# A nanobody against a Flavobacteriales 3'-5' exonuclease

A phenylalanine ends the target chain, a 3'-5' exonuclease sequence from Flavobacteriales, and the starting nanobody surrounds its ring. All structures and binding outcomes here come from computation, and none from measurement.

Target: MKAFLDIETGGFSTTKNGICEIALVVVDDNFKVVDVFHELIKPYTRLNEDGTESVELVSYKDDAMAVNGLTVERLVNEGLDVVEVSIKLSGFIDKHNIQTVIGHNSNAFDIPRVEYLLNRFVSGYSIQNKRKVDTMVLAKDKLKLSSYKLEFLCAHFGIQIMDQHTAKGDALATFELYKILIF

Starting nanobody: QVQLQESGGGLVAAGGSLRLSCAASGNISYVENSGWYRQAPGKERELVASIKNSGIINYADSVKGRFTISRDNAKNTVYLAMASLKPEDTAVYYCAALGRTYALLGGVIRTFDLYWGQGTQVTVSS

This is the structural model for those sequences.
Amino acid sequence: MKAFLDIETGGFSTTKNGICEIALVVVDDNFKVVDVFHELIKPYTRLNEDGTESVELVSYKDDAMAVNGLTVERLVNEGLDVVEVSIKLSGFIDKHNIQTVIGHNSNAFDIPRVEYLLNRFVSGYSIQNKRKVDTMVLAKDKLKLSSYKLEFLCAHFGIQIMDQHTAKGDALATFELYKILIF
Amino acid sequence: QVQLQESGGGLVAAGGSLRLSCAASGNISYVENSGWYRQAPGKERELVASIKNSGIINYADSVKGRFTISRDNAKNTVYLAMASLKPEDTAVYYCAALGRTYALLGGVIRTFDLYWGQGTQVTVSS
Repeated sequence: MKAFLDIETGGFSTTKNGICEIALVVVDDNFKVVDVFHELIKPYTRLNEDGTESVELVSYKDDAMAVNGLTVERLVNEGLDVVEVSIKLSGFIDKHNIQTVIGHNSNAFDIPRVEYLLNRFVSGYSIQNKRKVDTMVLAKDKLKLSSYKLEFLCAHFGIQIMDQHTAKGDALATFELYKILIF
Repeated sequence: QVQLQESGGGLVAAGGSLRLSCAASGNISYVENSGWYRQAPGKERELVASIKNSGIINYADSVKGRFTISRDNAKNTVYLAMASLKPEDTAVYYCAALGRTYALLGGVIRTFDLYWGQGTQVTVSS
């Protein structure tokens, strides 16, 4: 099956900034949504440079949190433990036999961060061998536009998302965009 | 809602020709793209050819020069002319249409629906 991935983070550093939210929208061969993974993640410890556990937590930059609309307080109160989320995520990927992971700018952003999380918390688990499709790359190959940001492309094609800048909303928007780009 | 009905599949010898037809009915005024996909056993469904309302046509590299997509707007029918058929063209061929919708679905308000026919088998014997 194909799955549409989006994450929200507290910043651009894979190792220093925390993943706040993960969404994965699974579609069948008829492009029907068959399941959705959606979780918030409590703050968790970062690794030291030598790969040992740090006492320091991952950080969440104010400008990133302003964009994603989340707060550290909400992650503490509503998020799940990172080990629990990681196990649930790997089980979800296996349950649906996900062979293709699709996202917007995901080759540079979402994929490396999800790979890091799964490698750290689920022994021997990797998504490296799965097919990756980046809808920003597809859009650049097919279109001549001034911007390839997800929100710009949604406006260009008349796609309207209720909860933009949430992981679930952006994963659904990426799915809508993908349907246009592959045609 | 859009309904798609394929016809014209069958068994043909290598080097032969077939013409597939896809008749569309229902709310077809919202359809922006039409085309043909195929799925061989154990493989993912892949685009073969597409035609937009603008008249823009696209072909998969594997079929360029052998297949021709066309449209009859009076009959609401899309055709796939397949020539110089090869055993690797053996698959179930699906008519597909991409139509705009304005219904709320899962937090997305304005979307596209991808409609499928039931599929027609094309078998190319060596």

Numbering is sequential along each chain, so residues numbered above 126, including that Phe183, always belong to the target. Each step makes replacements in the incumbent, the best nanobody so far.

## S34Y + L98F + V108I

Which way does S34Y + L98F + V108I move binding? Sharply down, in the prediction. In the incumbent, CDR1 Ser34 grazes Phe183, while CDR3 Leu98 packs against Lys179, Ile180 and Phe183, and Val108 against Leu172. The variant cannot be placed reliably. Two new rings near Phe183 may crowd the site.

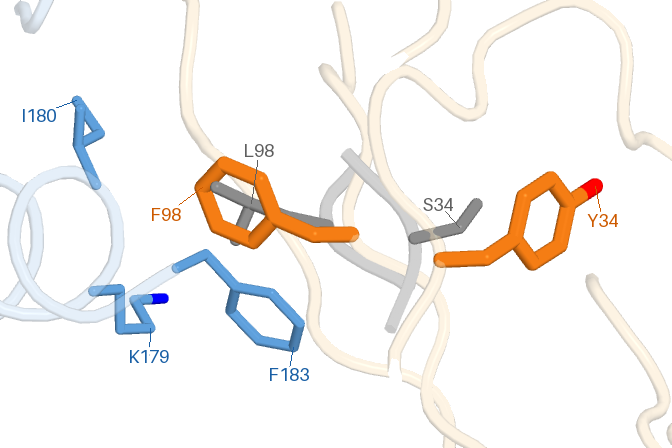
L98F and S34Y near Lys179, Ile180 and Phe183, with old side chains gray, new ones orange and target residues blue. Dashes in these pictures mark polar contacts in a single prediction; the text follows the consensus of the predictions, so the two can differ.

## N33D + L98F + G107N

Could you say whether N33D + L98F + G107N improves affinity? No, predicted affinity drops. CDR1 Asp33 and CDR3 Phe98 keep their predecessors' partners. Asn107 retains the backbone hydrogen bond to Met162 and adds a bond to Asp163. The contacts do not explain the decline, though a charge beside the Phe183 ring could be costly.

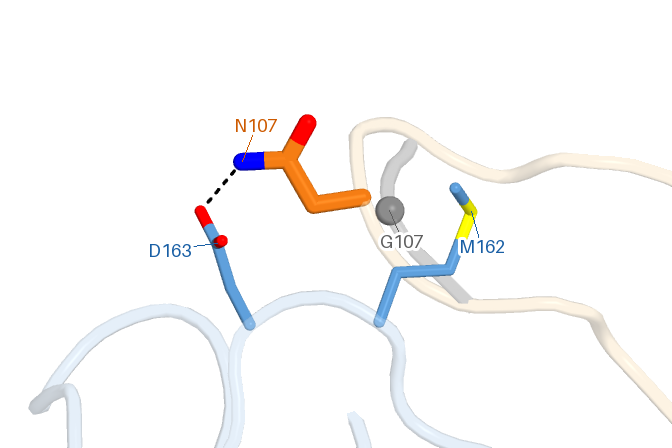
G107N beside Met162 and Asp163.

## I109S + D113E

Is I109S + D113E likely to strengthen binding? Yes, the model favors it, and it becomes the incumbent. In CDR3, Ser109 keeps the backbone pairing with Gln160 and trades isoleucine's packing on that residue for a hydrogen bond. Asp113 had no stable partner, whereas the longer Glu113 forms a salt bridge with the target's Lys32. Either polar gain could be responsible.

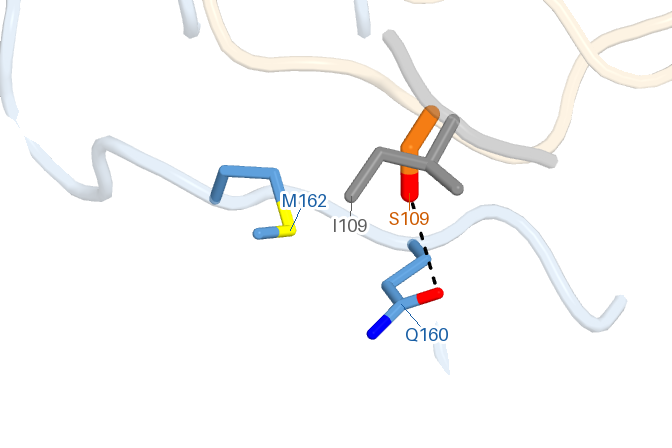
I109S beside Gln160 and Met162.

## G35N + T111L + E113I

In which direction does G35N + T111L + E113I shift binding? Predicted binding deteriorates greatly, and no dependable complex emerges. Isoleucine cannot form Glu113's salt bridge to the target's Lys32. Leucine also replaces the small, polar Thr111 against Glu176, and CDR1 Gly35 gains a side chain near Phe183, where room may be scarce.

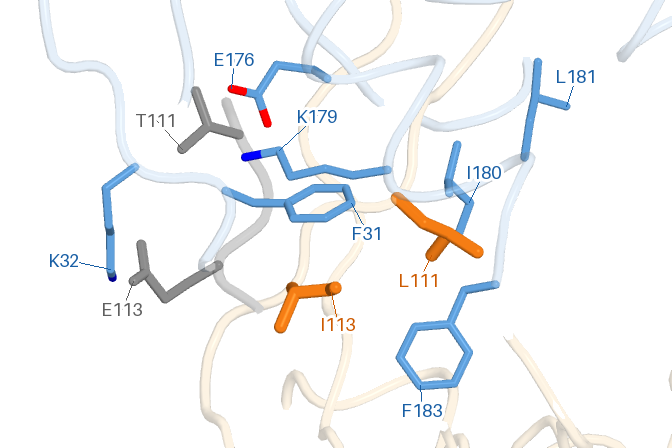
E113I and T111L, laid onto the earlier pose, near the target's Lys32, Glu176 and Phe183.

## N33I + L104P + L114V

Does N33I + L104P + L114V improve affinity? Yes, computed affinity rises, and all three replacements enter the incumbent. Ile33 offers Phe183 a hydrocarbon surface in place of an amide. In CDR3, the shorter Val114 still contacts the target's Phe31 and Phe183, while Pro104, like the leucine, only brushes Met162. The binder's Ser50 and Arg110 lose some packing, so the benefit may lie in better fit or a stiffer loop.

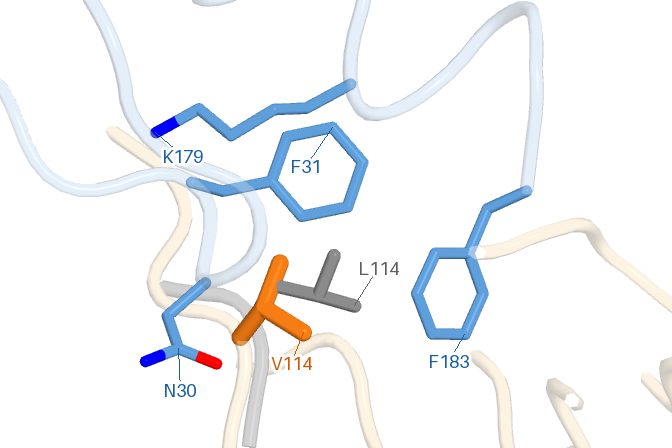
L114V near the target's Phe31, Lys179 and Phe183.

## L98R + L105F + S109A

Is L98R + L105F + S109A likely to tighten binding? No, it is predicted to weaken it greatly. Arg98 loses Ile180 and brings charge to a nonpolar patch. Ala109 lacks the hydroxyl that bonded to Gln160, and the binder's Arg100 releases the backbone of Phe157 and Gly158. CDR3 Phe105 keeps Leu172 and reaches the target's Val33, apparently too little compensation.

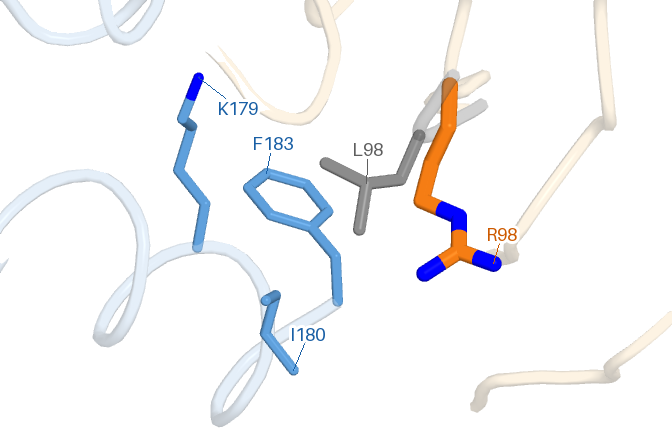
L98R near Lys179, Ile180 and Phe183.

## R110H + T111R + F112E

Which way does binding go with R110H + T111R + F112E? Down, by the model's estimate. Phe112 had anchored CDR3 against Ile159 and Ile180, a nonpolar spot ill suited to glutamate. The nanobody now docks differently: Glu112 pairs with the target's Lys95, which His110 skims, and Arg111 pairs with the target's Glu39 but lies near its like-charged Lys88.

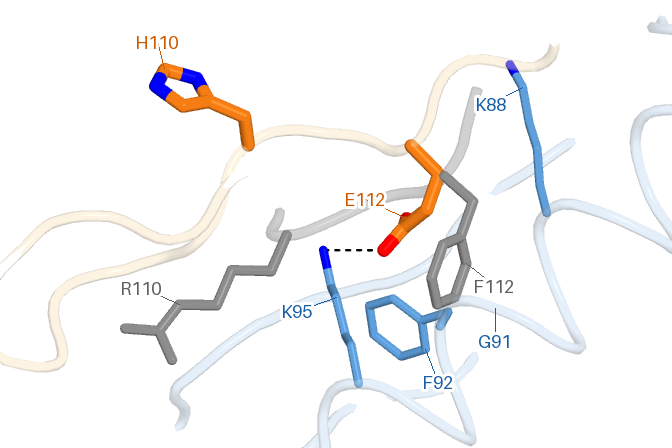
F112E and R110H near the target's Lys88, Phe92 and Lys95, with the old binder laid onto the new pose.

## A96F + G106K

Can you tell whether A96F + G106K improves affinity? It does not: predicted affinity falls steeply. At the base of CDR3, Phe96 touches Phe183 as alanine did, but framework Leu47 loses that ring, suggesting that the bulk distorts the pocket. Lys106 finds no lasting partner, and neighboring Leu105 leaves Leu172.

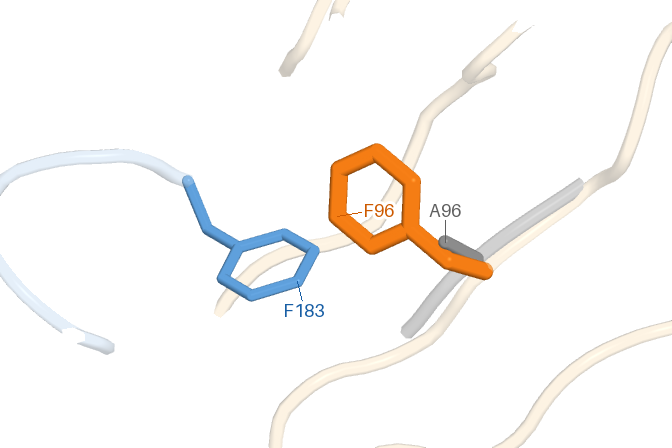
A96F beside Phe183.

## I33L + G107I + V114A

Is I33L + G107I + V114A likely to strengthen binding? No, the prediction is weaker binding. Leu33 stays on Phe183, but Ala114 falls short of it and keeps only the target's Phe31. Ile107 loses glycine's backbone bonds to Met162 and Asp163, perhaps because a branched residue restricts the loop. The binder's Leu105 and Val108 also give up Leu172 and Ala173, respectively.

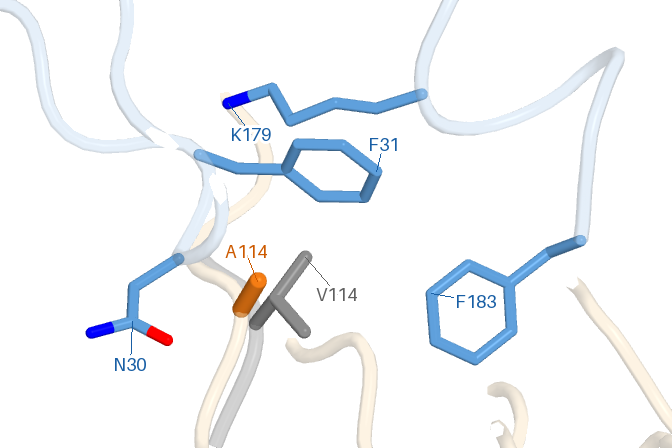
V114A near the target's Phe31 and Phe183.

## I33V + G107A + S109N

In which direction does I33V + G107A + S109N move binding? Modelled binding deteriorates. Val33 still meets Phe183. Ala107 keeps the backbone bond to Met162 but merely packs against Asp163, and Asn109 keeps the backbone pairing with Gln160 without serine's additional bond. Those two missing hydrogen bonds plausibly account for the decline.

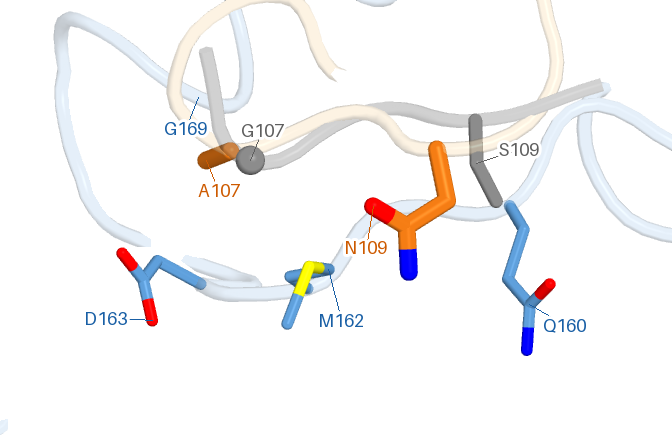
G107A and S109N near Gln160, Met162 and Asp163.

## F112I + V114P

Does F112I + V114P improve affinity? No, predicted affinity drops sharply, and the variant has no trustworthy placement. Isoleucine may not fill the space that the Phe112 ring occupies against Ile159 and Ile180. Proline removes a backbone NH and may bend CDR3 where Val114 meets the target's Phe31 and Phe183.

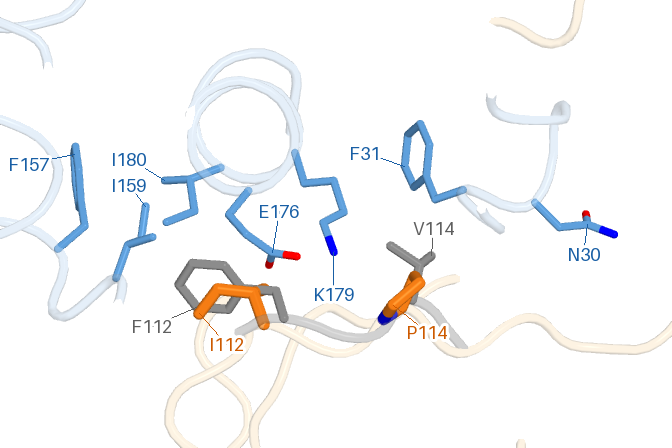
F112I and V114P near the target's Phe31, Ile159 and Ile180.

## T111N + V114I

Is T111N + V114I likely to help binding? No, it is expected to weaken it. Both residues gain partners: Asn111 adds Ile159 and a bond to the Gln160 backbone, and Ile114 adds Lys179. However, the binder's Gly107 loses its bond to Met162, while Leu105 leaves Leu172 and Val108 leaves Ala173. Local gains seem to come at the expense of the rest of the loop.

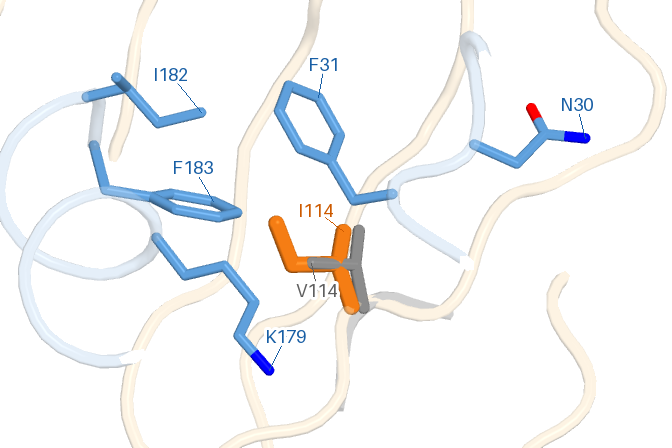
V114I near the target's Phe31, Lys179 and Phe183.

## I33L + L98I + T111S

Which way does I33L + L98I + T111S shift binding? Far downward, according to the model. Leu33 now reaches Ile180, while Ile98 swaps Ile180 for Lys179, and Ser111 stays against Glu176. The binder's Val114 loses Phe183 and Val108 loses Ala173, though Arg110 gains a backbone bond to Gln160. These modest rearrangements do not readily explain so large a fall.

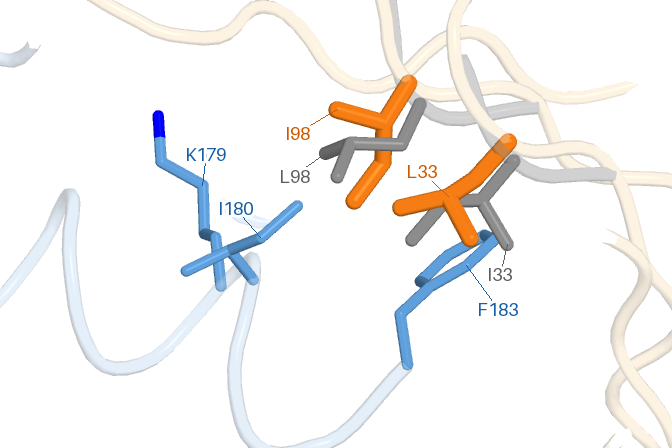
L98I and I33L near Lys179, Ile180 and Phe183.

## G106A + V108P + R110P

Could you say whether G106A + V108P + R110P improves affinity? No, predicted affinity is about steady, and the incumbent stays. Pro108 packs on Met162, whereas valine lay against Leu172 and Ala173. Ala106 and Pro110, like their predecessors, contribute little direct contact. The binder's Thr111 gains Ile159 and a bond to Glu176, perhaps offsetting losses at its Leu47, Arg100 and Leu105.

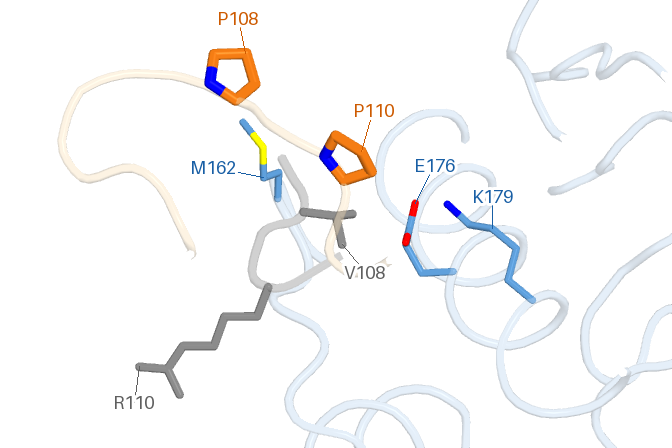
V108P and R110P near Met162, Glu176 and Lys179, with the old binder laid onto the new pose.

## S50F + L105W + F112Y

Is S50F + L105W + F112Y likely to strengthen binding? No, it is predicted to weaken it severely. Tyr112 preserves the ring's contacts and adds a bond to the Phe157 backbone. But CDR2 Phe50 trades serine's bond to the Phe183 backbone for packing, and Trp105 loses Leu172. The binder's Val108 and Gly107 lose contacts too, suggesting that the added bulk unseats the loop.

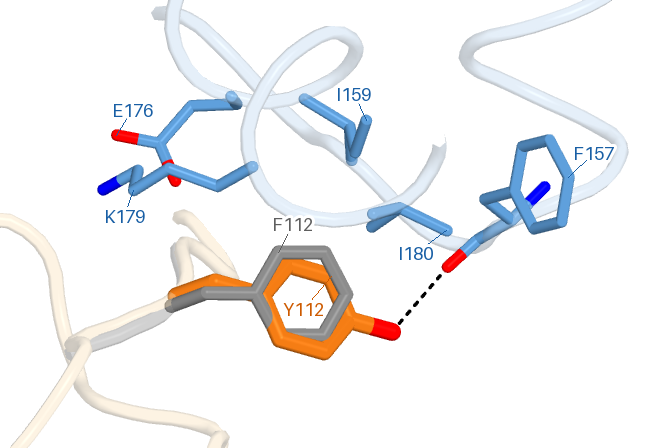
F112Y near Phe157, Ile159 and Ile180.

## What this target wants

The best design carries N33I + L104P + I109S + D113E + L114V. Its modelled interface is confident, and its predicted binding is far better than the start's.

Final nanobody: QVQLQESGGGLVAAGGSLRLSCAASGNISYVEISGWYRQAPGKERELVASIKNSGIINYADSVKGRFTISRDNAKNTVYLAMASLKPEDTAVYYCAALGRTYAPLGGVSRTFEVYWGQGTQVTVSS

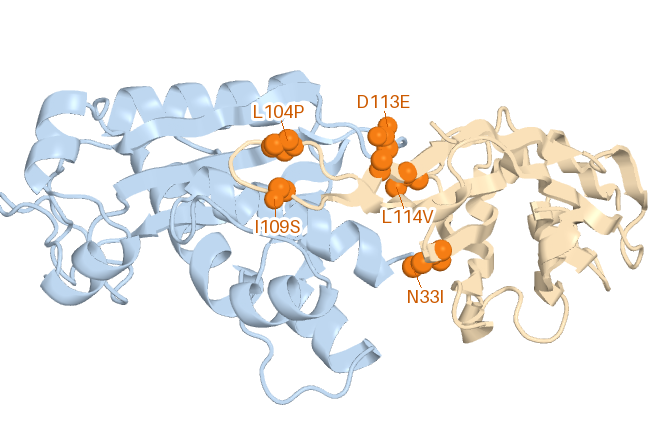
The final complex, with the target pale blue, the binder pale orange and side chains that differ from the start as orange spheres.

The predictions favor a close-fitting, mostly nonpolar pocket for Phe183, lined by the binder's Ile33, Tyr37, Leu47, Ala96, Leu98 and Val114, with Ser50 bonding to the target's backbone. They also favor an aromatic ring at binder position 112 against Ile159 and Ile180, with Leu105 and Val108 on Leu172, although the Val108 contact appears negotiable.

Along the target's loop from Phe157 to Asp163, the preferred chemistry is hydrogen bonding, supplied by the binder's Arg100, a flexible Gly107 and a small, polar Ser109. At the other edge, the binder's Glu113 pairs with the target's Lys32, and its framework Glu44 with the target's Lys2 and Arg131.

Designs fare worse in the predictions when they add bulk or charge around Phe183, give position 107 a side chain, or remove the ring at 112. Since replacements always come in groups, none is proven decisive alone, and a new contact is best judged by what the rest of the interface loses.